# Fitting a helical minibinder to a Roadblock/LAMTOR2 domain

A surface rich in leucine and isoleucine poses an awkward chemical problem. Its oily side chains offer plenty to bury, but little to fix a partner in one orientation, and the polar groups among them are costly to take out of water. This was the kind of site that a 63-residue minibinder faced on its target, a Roadblock/LAMTOR2 domain-containing protein.

Target sequence: MIQSILVCDSQGYPFYSKTMDPKLGELDPTIFSGLISAIGLIGKQLFKEDIAKISYGEAYEIVIITKELFGDDKLIYFVFIIEGDVDLKLMKQISTNIFIETKHVLKDPSAAKIDIKTKLDKLLSNLG

Starting binder: SRAEIRRELRRAISEFWRLIREFLRVMRENGNSDEGRDEQEELLARIHYLAREIIRLAKELEA

Computed backbone of the complex, before any changes:
């Protein structure tokens, strides 16, 4: 089950945050985006990987899917906190669809927040 | 020396992951309190410092 979704950039700027299951409490999107940007920096510079998975305990996993904007200057992270089994293909589909539909506004953070929220909230409501 | 750089890199990577696990523990246990948010911000500063250190050491090892 997807517990939370975060979309942020490599500078730690949060575009979107949503918690699906309140058991985990509310994420602070600014603080959590800072964590993601540090992990993404390591992934990009050392491992050159687009997908990272971080297990915590027996039940939780953080999945980070990286999209490149304007070459290597800026990265966009689609972050899923999951409990149990969630199909990686689904998370990839969400990430790719939203990235393609919103990449034209990602240089304007205020517009990007609005556009991502509109499209991602709609996509998630159709899943539920 | 290269041996010293490699040892420093391994220590930095180990501490980086230890701090991330501590961050996630605090987020789950105290994430909604002022104390928990302050602790996460302190951990985050150290995590970012270690990330930059890891990259610096890795580049020195390649040179």
């Amino acid at each position: 089950m997807i517990q939370s979704i975060l979309v942020c950039d490599s500078q730690g700027y949060p575009f979107y945050s949503k918690t699906m299951d309140p058991k985990l409490g509310e994420l602070d999107p600014t603080i959590f985006s800072g964590l993601i940007s540090a992990i993404g920096l390591i992934g990009k510079q050392l491992f050159k990987e687009d997908i990272a998975k971080i297990s915590y305990g027996e039940a939780y996993e953080i999945v980070i899917i990286t999209k490149e904007l304007f070459g290597d200057d800026k990265l966009i992270y689609f972050v899923f906190i999951i409990e149990g089994d969630v199909d990686l293909k689904l998370m990839k589909q969400i990430s790719t669809n939203i990235f393609i539909e919103t990449k034209h506004v990602l240089k304007d953070p205020s517009a990007a927040k609005i556009d991502i929220k509109t499209k991602l909230d709609k996509l998630l409501s159709n899943l539920g | 020396s290269r041996a010293e750089i490699r040892r420093e890199l391994r220590r930095a990577i180990s501490e980086f992951w230890r701090l991330i696990r501590e961050f996630l523990r605090v987020m789950r246990e105290n994430g909604n309190s002022d104390e928990g948010r302050d602790e996460q911000e302190e951990l985050l500063a150290r995590i970012h410092y270690l990330a930059r250190e890891i990259i610096r050491l890795a580049k020195e090892l390649e040179a």

The structures were computer models, and calculation rather than experiment decided whether each change strengthened binding, weakened it or left it alone.

The binder met the target with two helices joined by a loop. Its first helix reached across a target helix to strands bearing target Ile54, Tyr56 and Ile62. Its second followed the target's helical surface from Ile31 to Gln45. Each variant was built on the running best, initially the starting binder.

## 1. Ile20→Trp

Changing Ile20→Trp in the first helix made predicted binding far weaker. The isoleucine had rested against target Leu35 and Ile39, and with tryptophan the binder could not be placed reliably. The bulky indole probably did not fit that space, and the change was dropped.

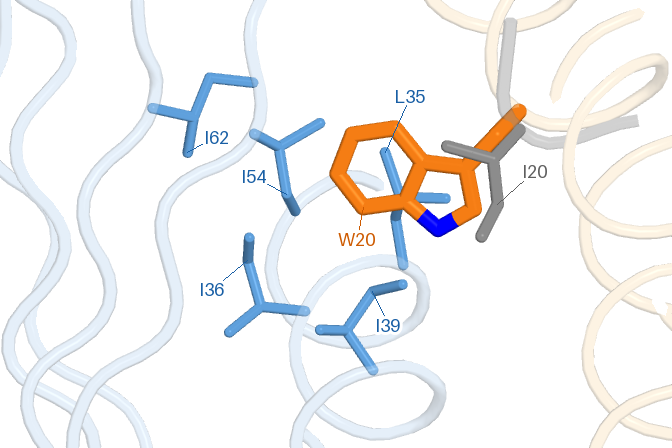
Ile20→Trp, with the old side chain in gray, the new one in orange and target residues, including Leu35 and Ile39, in blue. The close-ups each come from a single predicted structure, whose polar contacts are dashed; only those that persist from model to model count as bonds in the text.

## 2. Leu24→Ala and Lys59→Arg

Pairing Leu24→Ala in the first helix with Lys59→Arg in the second was expected to hurt badly. Binder Leu24 had met target Tyr56 and Ile62, whereas Lys59 only grazed target Gln45. No dependable model of the complex emerged. Losing leucine's cover over the strands seemed the likelier cause, although the changes were not separated. Neither was kept.

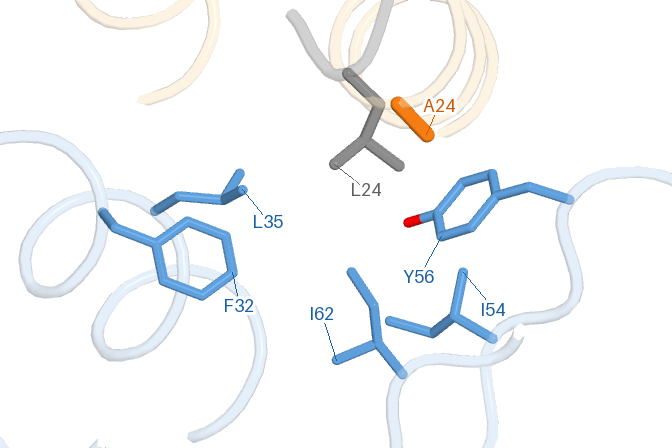
Binder Leu24→Ala near target Phe32, Tyr56 and Ile62.

## 3. Arg28→Leu and Ala51→Ile

Predicted binding weakened with Arg28→Leu in the first helix and Ala51→Ile in the second. Arg28 had lain against target Tyr56 and Tyr60, and Ala51 against target Ile42. The variant's placement was uncertain, so its contacts offered no explanation, though isoleucine may have crowded a spot suited to a methyl group. The starting binder remained the running best.

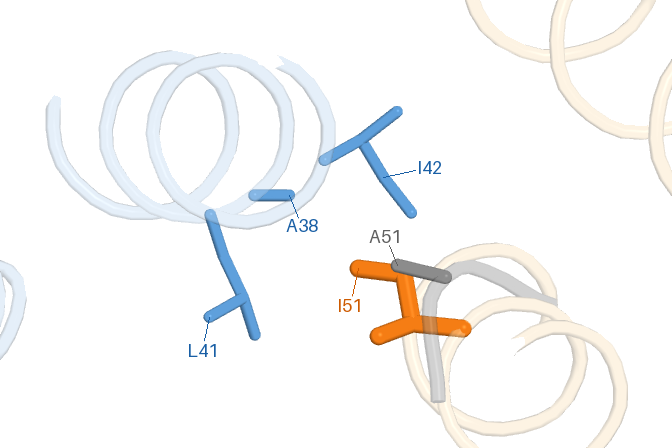
Ala51→Ile beside target Ala38, Leu41 and Ile42.

## 4. Ile20→Val and Leu24→Phe

The first-helix changes Ile20→Val and Leu24→Phe were together expected to hurt. Valine held on to target Leu35 but lost Ile39, while phenylalanine added target Phe32 and Leu35 to leucine's partners. Elsewhere, binder Phe23, Arg28 and His48 lost their packing against target Phe32, Tyr60 and Gly34, respectively. The new ring may have gained its contacts at its neighbors' expense, and the pair was set aside.

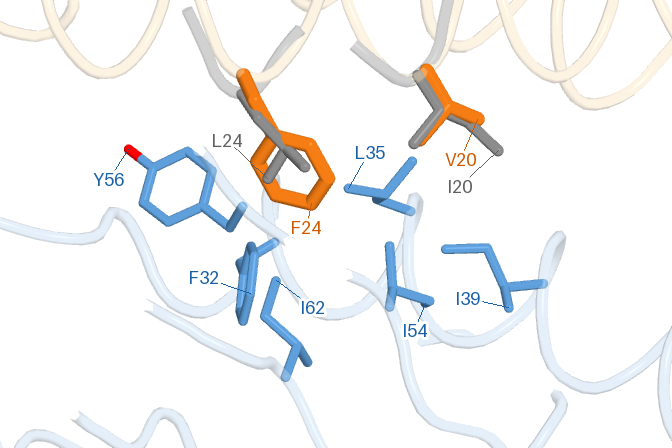
Binder Leu24→Phe and Ile20→Val among target Phe32, Leu35, Ile39 and Tyr56.

## 5. Leu44→Asn

Leu44→Asn, in the second helix, gave stronger predicted binding and was carried forward. Leucine had made nonpolar contact with target Ile31, Gly34 and Leu35. Asparagine stayed against Gly34 and formed hydrogen bonds to the target backbone at Ile31 and Leu35.

Glycine leaves nearby backbone accessible, which probably let a small amide find partners on this oily surface. Binder Ile55 also gained target Leu46, although Arg28 left target Tyr60 and His48 lost its packing against target Gly34.

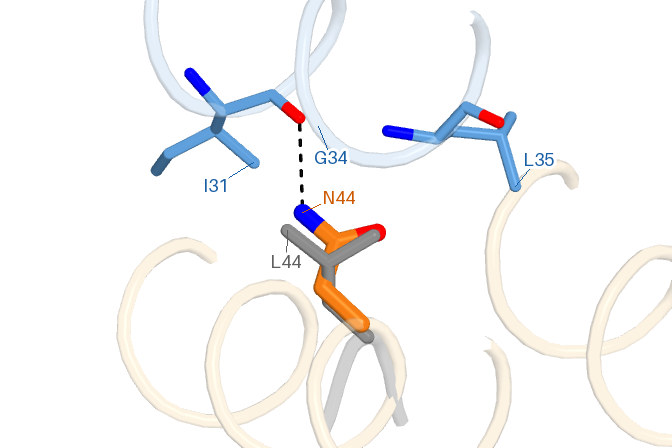
Leu44→Asn alongside target Ile31, Gly34 and Leu35.

## 6. Arg21→Tyr and Ala58→His

The combination of Arg21→Tyr in the first helix and Ala58→His in the second was expected to help, and it became the running best. Arg21 had no lasting partner on the target. Tyrosine leaned on target Ile54 and hydrogen-bonded to the backbone of Ser55, a natural match for a ring tipped with a hydroxyl. Binder position 58 touched target Leu46 before and after. The new contacts pointed toward tyrosine, but histidine could also have contributed.

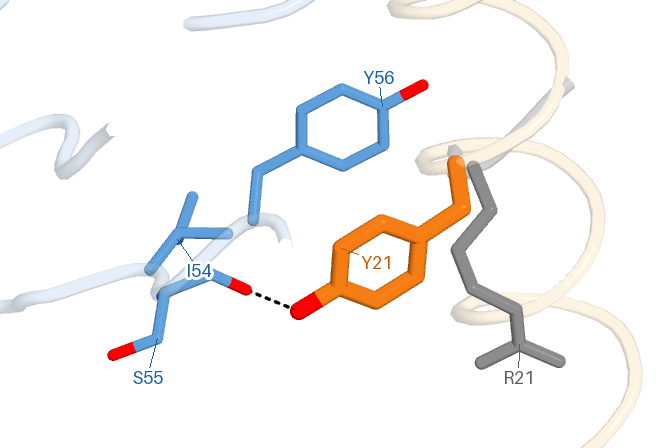
Arg21→Tyr next to target Ile54, Ser55 and Tyr56.

## 7. Tyr21→Phe, Glu22→Arg, Gln40→Met and Ile54→Val

With Tyr21→Phe and Glu22→Arg in the first helix, plus Gln40→Met and Ile54→Val in the second, predicted binding fell sharply. Phenylalanine touched target Ile54 and Tyr56 but lacked the hydroxyl that had bonded to Ser55. Binder position 22 still had no regular contact, while positions 40 and 54 stayed against target Ile31 and Ile42, respectively. The missing hydrogen bond was a plausible but unproven cause, and all four changes were discarded.

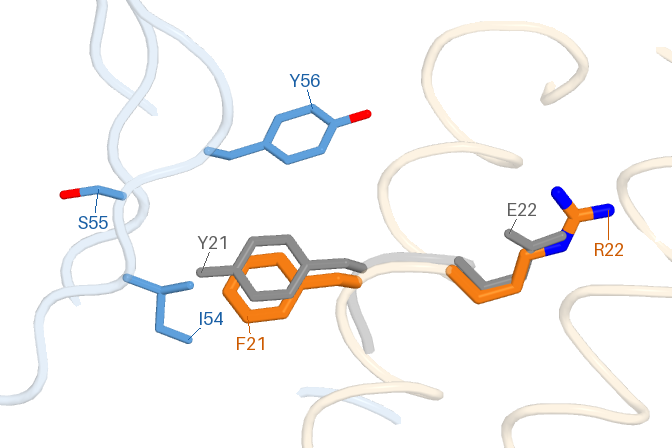
Tyr21→Phe and Glu22→Arg with target Ile54, Ser55 and Tyr56.

## 8. Phe23→Met and Arg28→Phe

A variant carrying Phe23→Met and Arg28→Phe, both in the first helix, was predicted to bind more weakly and was not kept. Phe23 had spanned target Ile31, Phe32 and Leu35, of which methionine retained only Leu35. Phe28 preserved arginine's contact with target Tyr56 and added Leu27 and Ile81. Any benefit there was apparently outweighed by losing the broad ring at binder position 23.

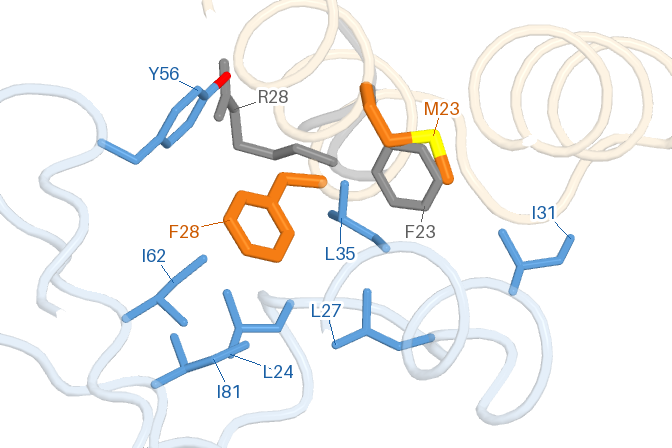
Arg28→Phe and Phe23→Met amid target Leu27, Ile31, Leu35, Tyr56 and Ile81.

## 9. Tyr21→Lys, Met27→Val, Arg37→Met and Ile54→Tyr

Spread over both helices, Tyr21→Lys, Met27→Val, Arg37→Met and Ile54→Tyr were expected to hurt severely. Tyr21 had engaged target Ile54 and Ser55, and Met27 had covered target Leu27 and Phe32. Binder Arg37 and Ile54 had touched target Ile31 and Ile42, respectively. With so much altered and no trustworthy bound arrangement, no single change could be blamed. The running best stood.

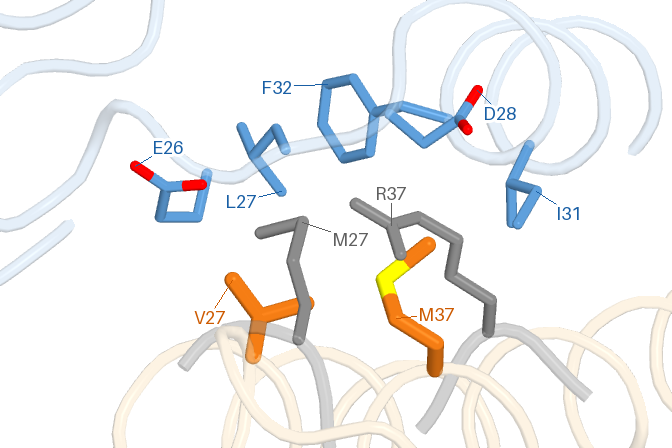
Met27→Val and Arg37→Met near target Leu27, Ile31 and Phe32.

## 10. Arg28→Phe and Arg37→Lys

Predicted binding grew stronger with Arg28→Phe in the first helix and Arg37→Lys in the second, and both were adopted. Where Arg28 had reached only target Tyr56, phenylalanine also met target Leu24 and Tyr60. Lys37 maintained the contact with target Ile31, and the binder's loop residue Asn32 picked up target Gly25. A ring seemed to suit this nonpolar, aromatic patch, adding to the suspicion that Phe23→Met had been the liability in variant 8.

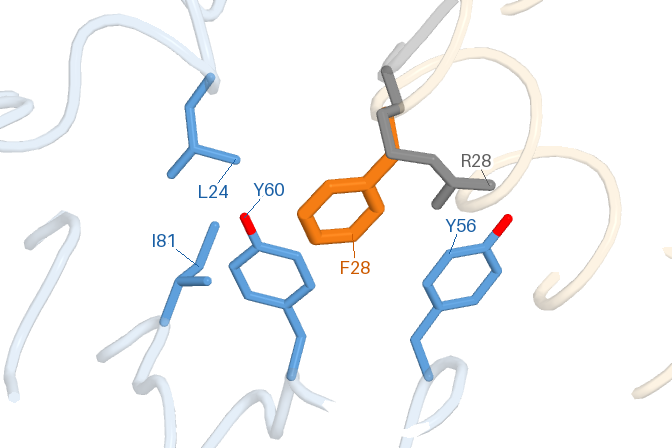
Arg28→Phe among target Leu24, Tyr56, Tyr60 and Ile81.

## 11. His48→Val

On its own, His48→Val in the second helix left predicted binding much weaker. Histidine had sat against target Ser37 and Ala38, hydrogen-bonding to Ser37 and the backbone of Gly34. Valine, shorter and unable to make those bonds, merely brushed Ala38. A new contact between binder Tyr21 and target Tyr56 evidently could not compensate, so histidine stayed.

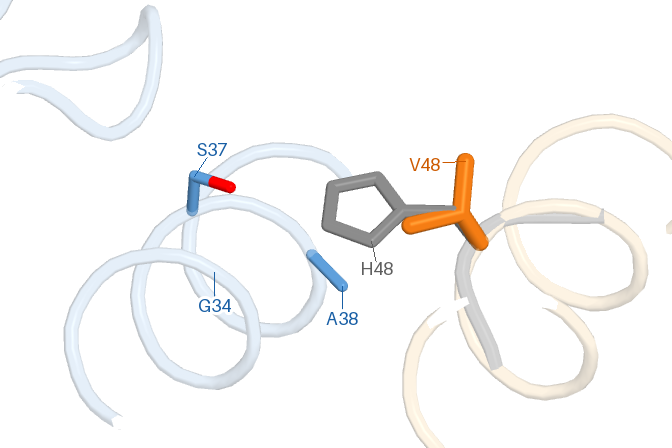
His48→Val opposite target Gly34, Ser37 and Ala38.

## 12. Arg25→Tyr

Arg25→Tyr, in the first helix, was expected to make little difference. Arginine had rested on target Tyr56, which the new ring scarcely reached, and binder Asn32 lost touch with target Gly25. Those contacts seemed to matter little, and the running best kept its arginine.

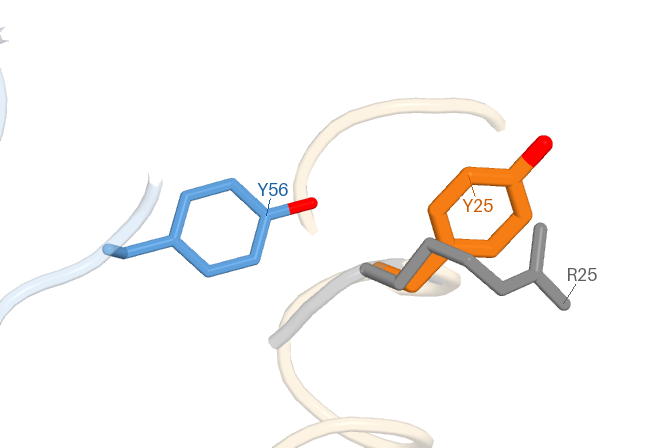
Arg25→Tyr beside target Tyr56.

## 13. Ile20→Val, Glu41→Arg, Ile55→Val and Lys59→Arg

Combining Ile20→Val in the first helix with Glu41→Arg, Ile55→Val and Lys59→Arg in the second strengthened predicted binding, and all four were carried forward. Lys59 had lacked a stable partner, but arginine hydrogen-bonded to target Gln45. Val20 retained target Leu35 and Ile39, Arg41 retained target Ile31, and Val55 kept target Leu41 and Gln45 while releasing Ile42.

Binder Phe16 also gained target Ala38 and Ile39, and binder Ile54 gained target Leu46. The smaller valines may have let the helices settle closer, though no change was isolated. Ile20→Val and Lys59→Arg had each appeared in a discarded pair, suggesting that their companions at binder position 24 had caused those losses.

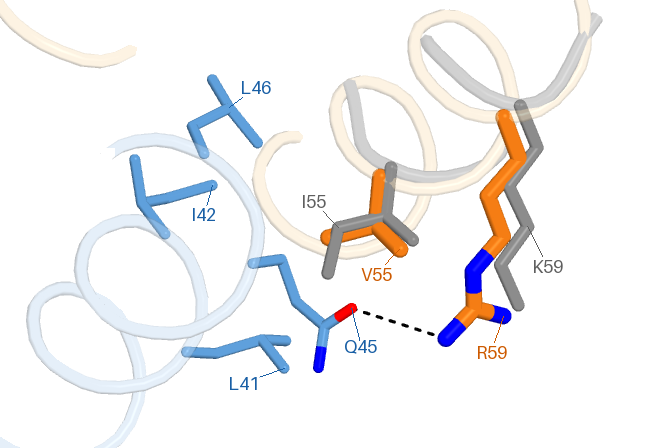
Ile55→Val and Lys59→Arg along target Leu41, Ile42, Gln45 and Leu46.

## 14. Phe16→Asp and Gln40→Met

Phe16→Asp in the first helix, made with Gln40→Met in the second, was expected to hurt. Phenylalanine had covered target Ala38, Ile39 and Ile42. Aspartate hardly reached Ile42, and binder Ile54 lost that contact too. Met40 touched target Ile31 just as glutamine had. A short, charged side chain was probably a poor replacement for a ring on this oily patch, and neither change was retained.

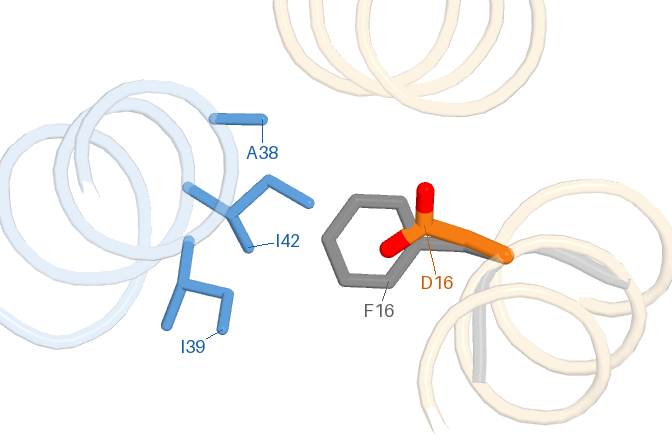
Phe16→Asp facing target Ala38, Ile39 and Ile42.

## 15. Asn32→Lys and Ala51→Trp

Far weaker predicted binding followed Asn32→Lys in the loop and Ala51→Trp in the second helix. In the running best, Asn32 hydrogen-bonded to the backbone of target Glu26, whereas lysine only skimmed Gly25 and Glu26. Tryptophan added target Ala38 and Leu41 to alanine's contact with Ile42, but binder Ile47, Ile54 and Val55 lost target Leu35, Leu46 and Leu41, respectively. The large ring may have propped the helix away from the surface. Both changes were dropped.

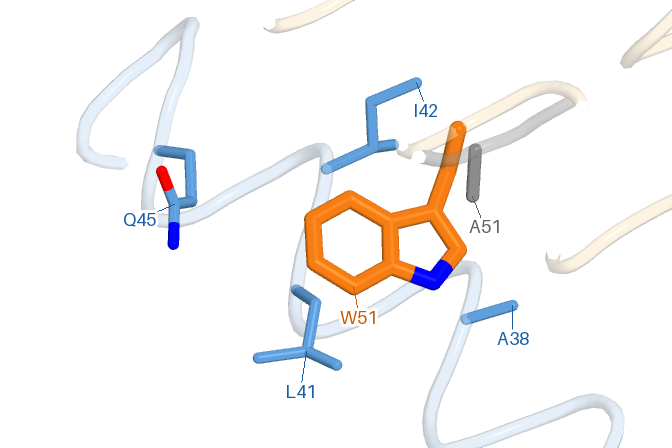
Ala51→Trp with target Ala38, Leu41, Ile42 and Gln45.

## 16. Phe23→Leu and Asn32→Lys

Together, Phe23→Leu in the first helix and Asn32→Lys in the loop weakened predicted binding, leaving the running best in place. Leucine kept target Ile31 and Leu35 but lost Phe32, and lysine touched target Glu26 without asparagine's hydrogen bond. Nearby contacts shifted: binder Met27 gained target Ile31, for example, while Lys37 and Arg41 lost it. The missing ring, the missing bond or both could have been responsible.

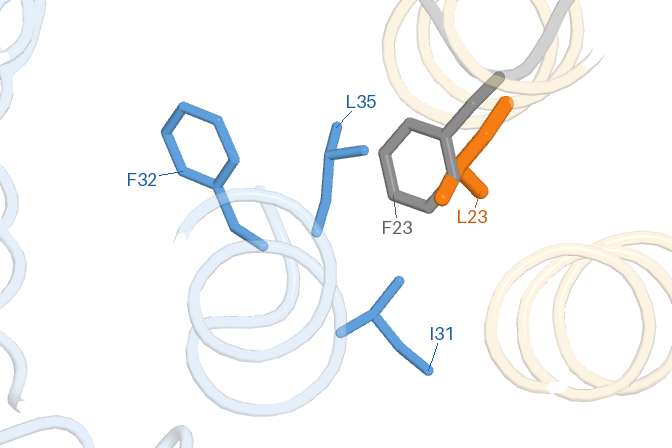
Phe23→Leu near target Ile31, Phe32 and Leu35.

## What this target wants from a binder

The best design overall was variant 13, with a confidently modelled interface and far stronger predicted binding than the start. It carried Ile20→Val, Arg21→Tyr, Arg28→Phe, Arg37→Lys, Glu41→Arg, Leu44→Asn, Ile55→Val, Ala58→His and Lys59→Arg.

Final binder: SRAEIRRELRRAISEFWRLVYEFLRVMFENGNSDEGKDEQRELNARIHYLAREIVRLHRELEA

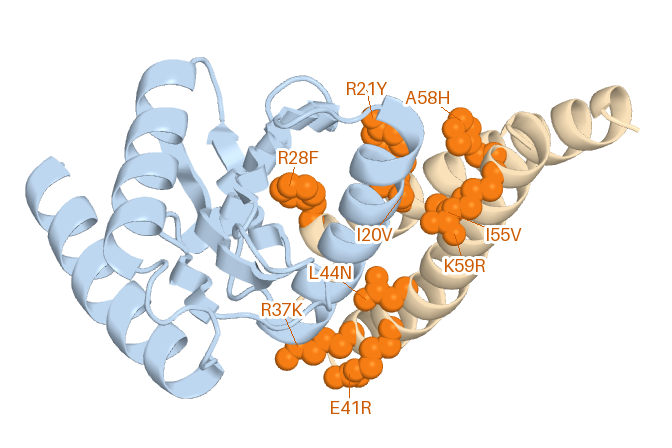
The whole final complex, with the target in pale blue, the binder in pale orange and side chains that differ from the start as orange spheres.

The predictions favored a nonpolar face on the binder's first helix. Phenylalanines at positions 16 and 23 covered the target's helical surface, and another at 28 met target Tyr56 and Tyr60. Between them, moderate size was preferred: valine or isoleucine at binder position 20 and leucine at 24.

They also favored polar groups with definite partners, especially in the target backbone. The clearest cases, each tested alone, were binder Asn44 and His48 around target Gly34. Support for binder Tyr21, Asn32 and Arg59, which bonded to target Ser55, Glu26 and Gln45, respectively, came only from combined changes, as did support for the phenylalanines and binder Leu24.

The predictions argued against tryptophan at binder position 20 and valine at 48. Less directly, they argued against enlarging Ala51, resizing binder Leu24, placing a charge at 16, or removing Phe23's ring or Tyr21's hydroxyl. Bulk that won new contacts while displacing its neighbors tended to be a poor trade.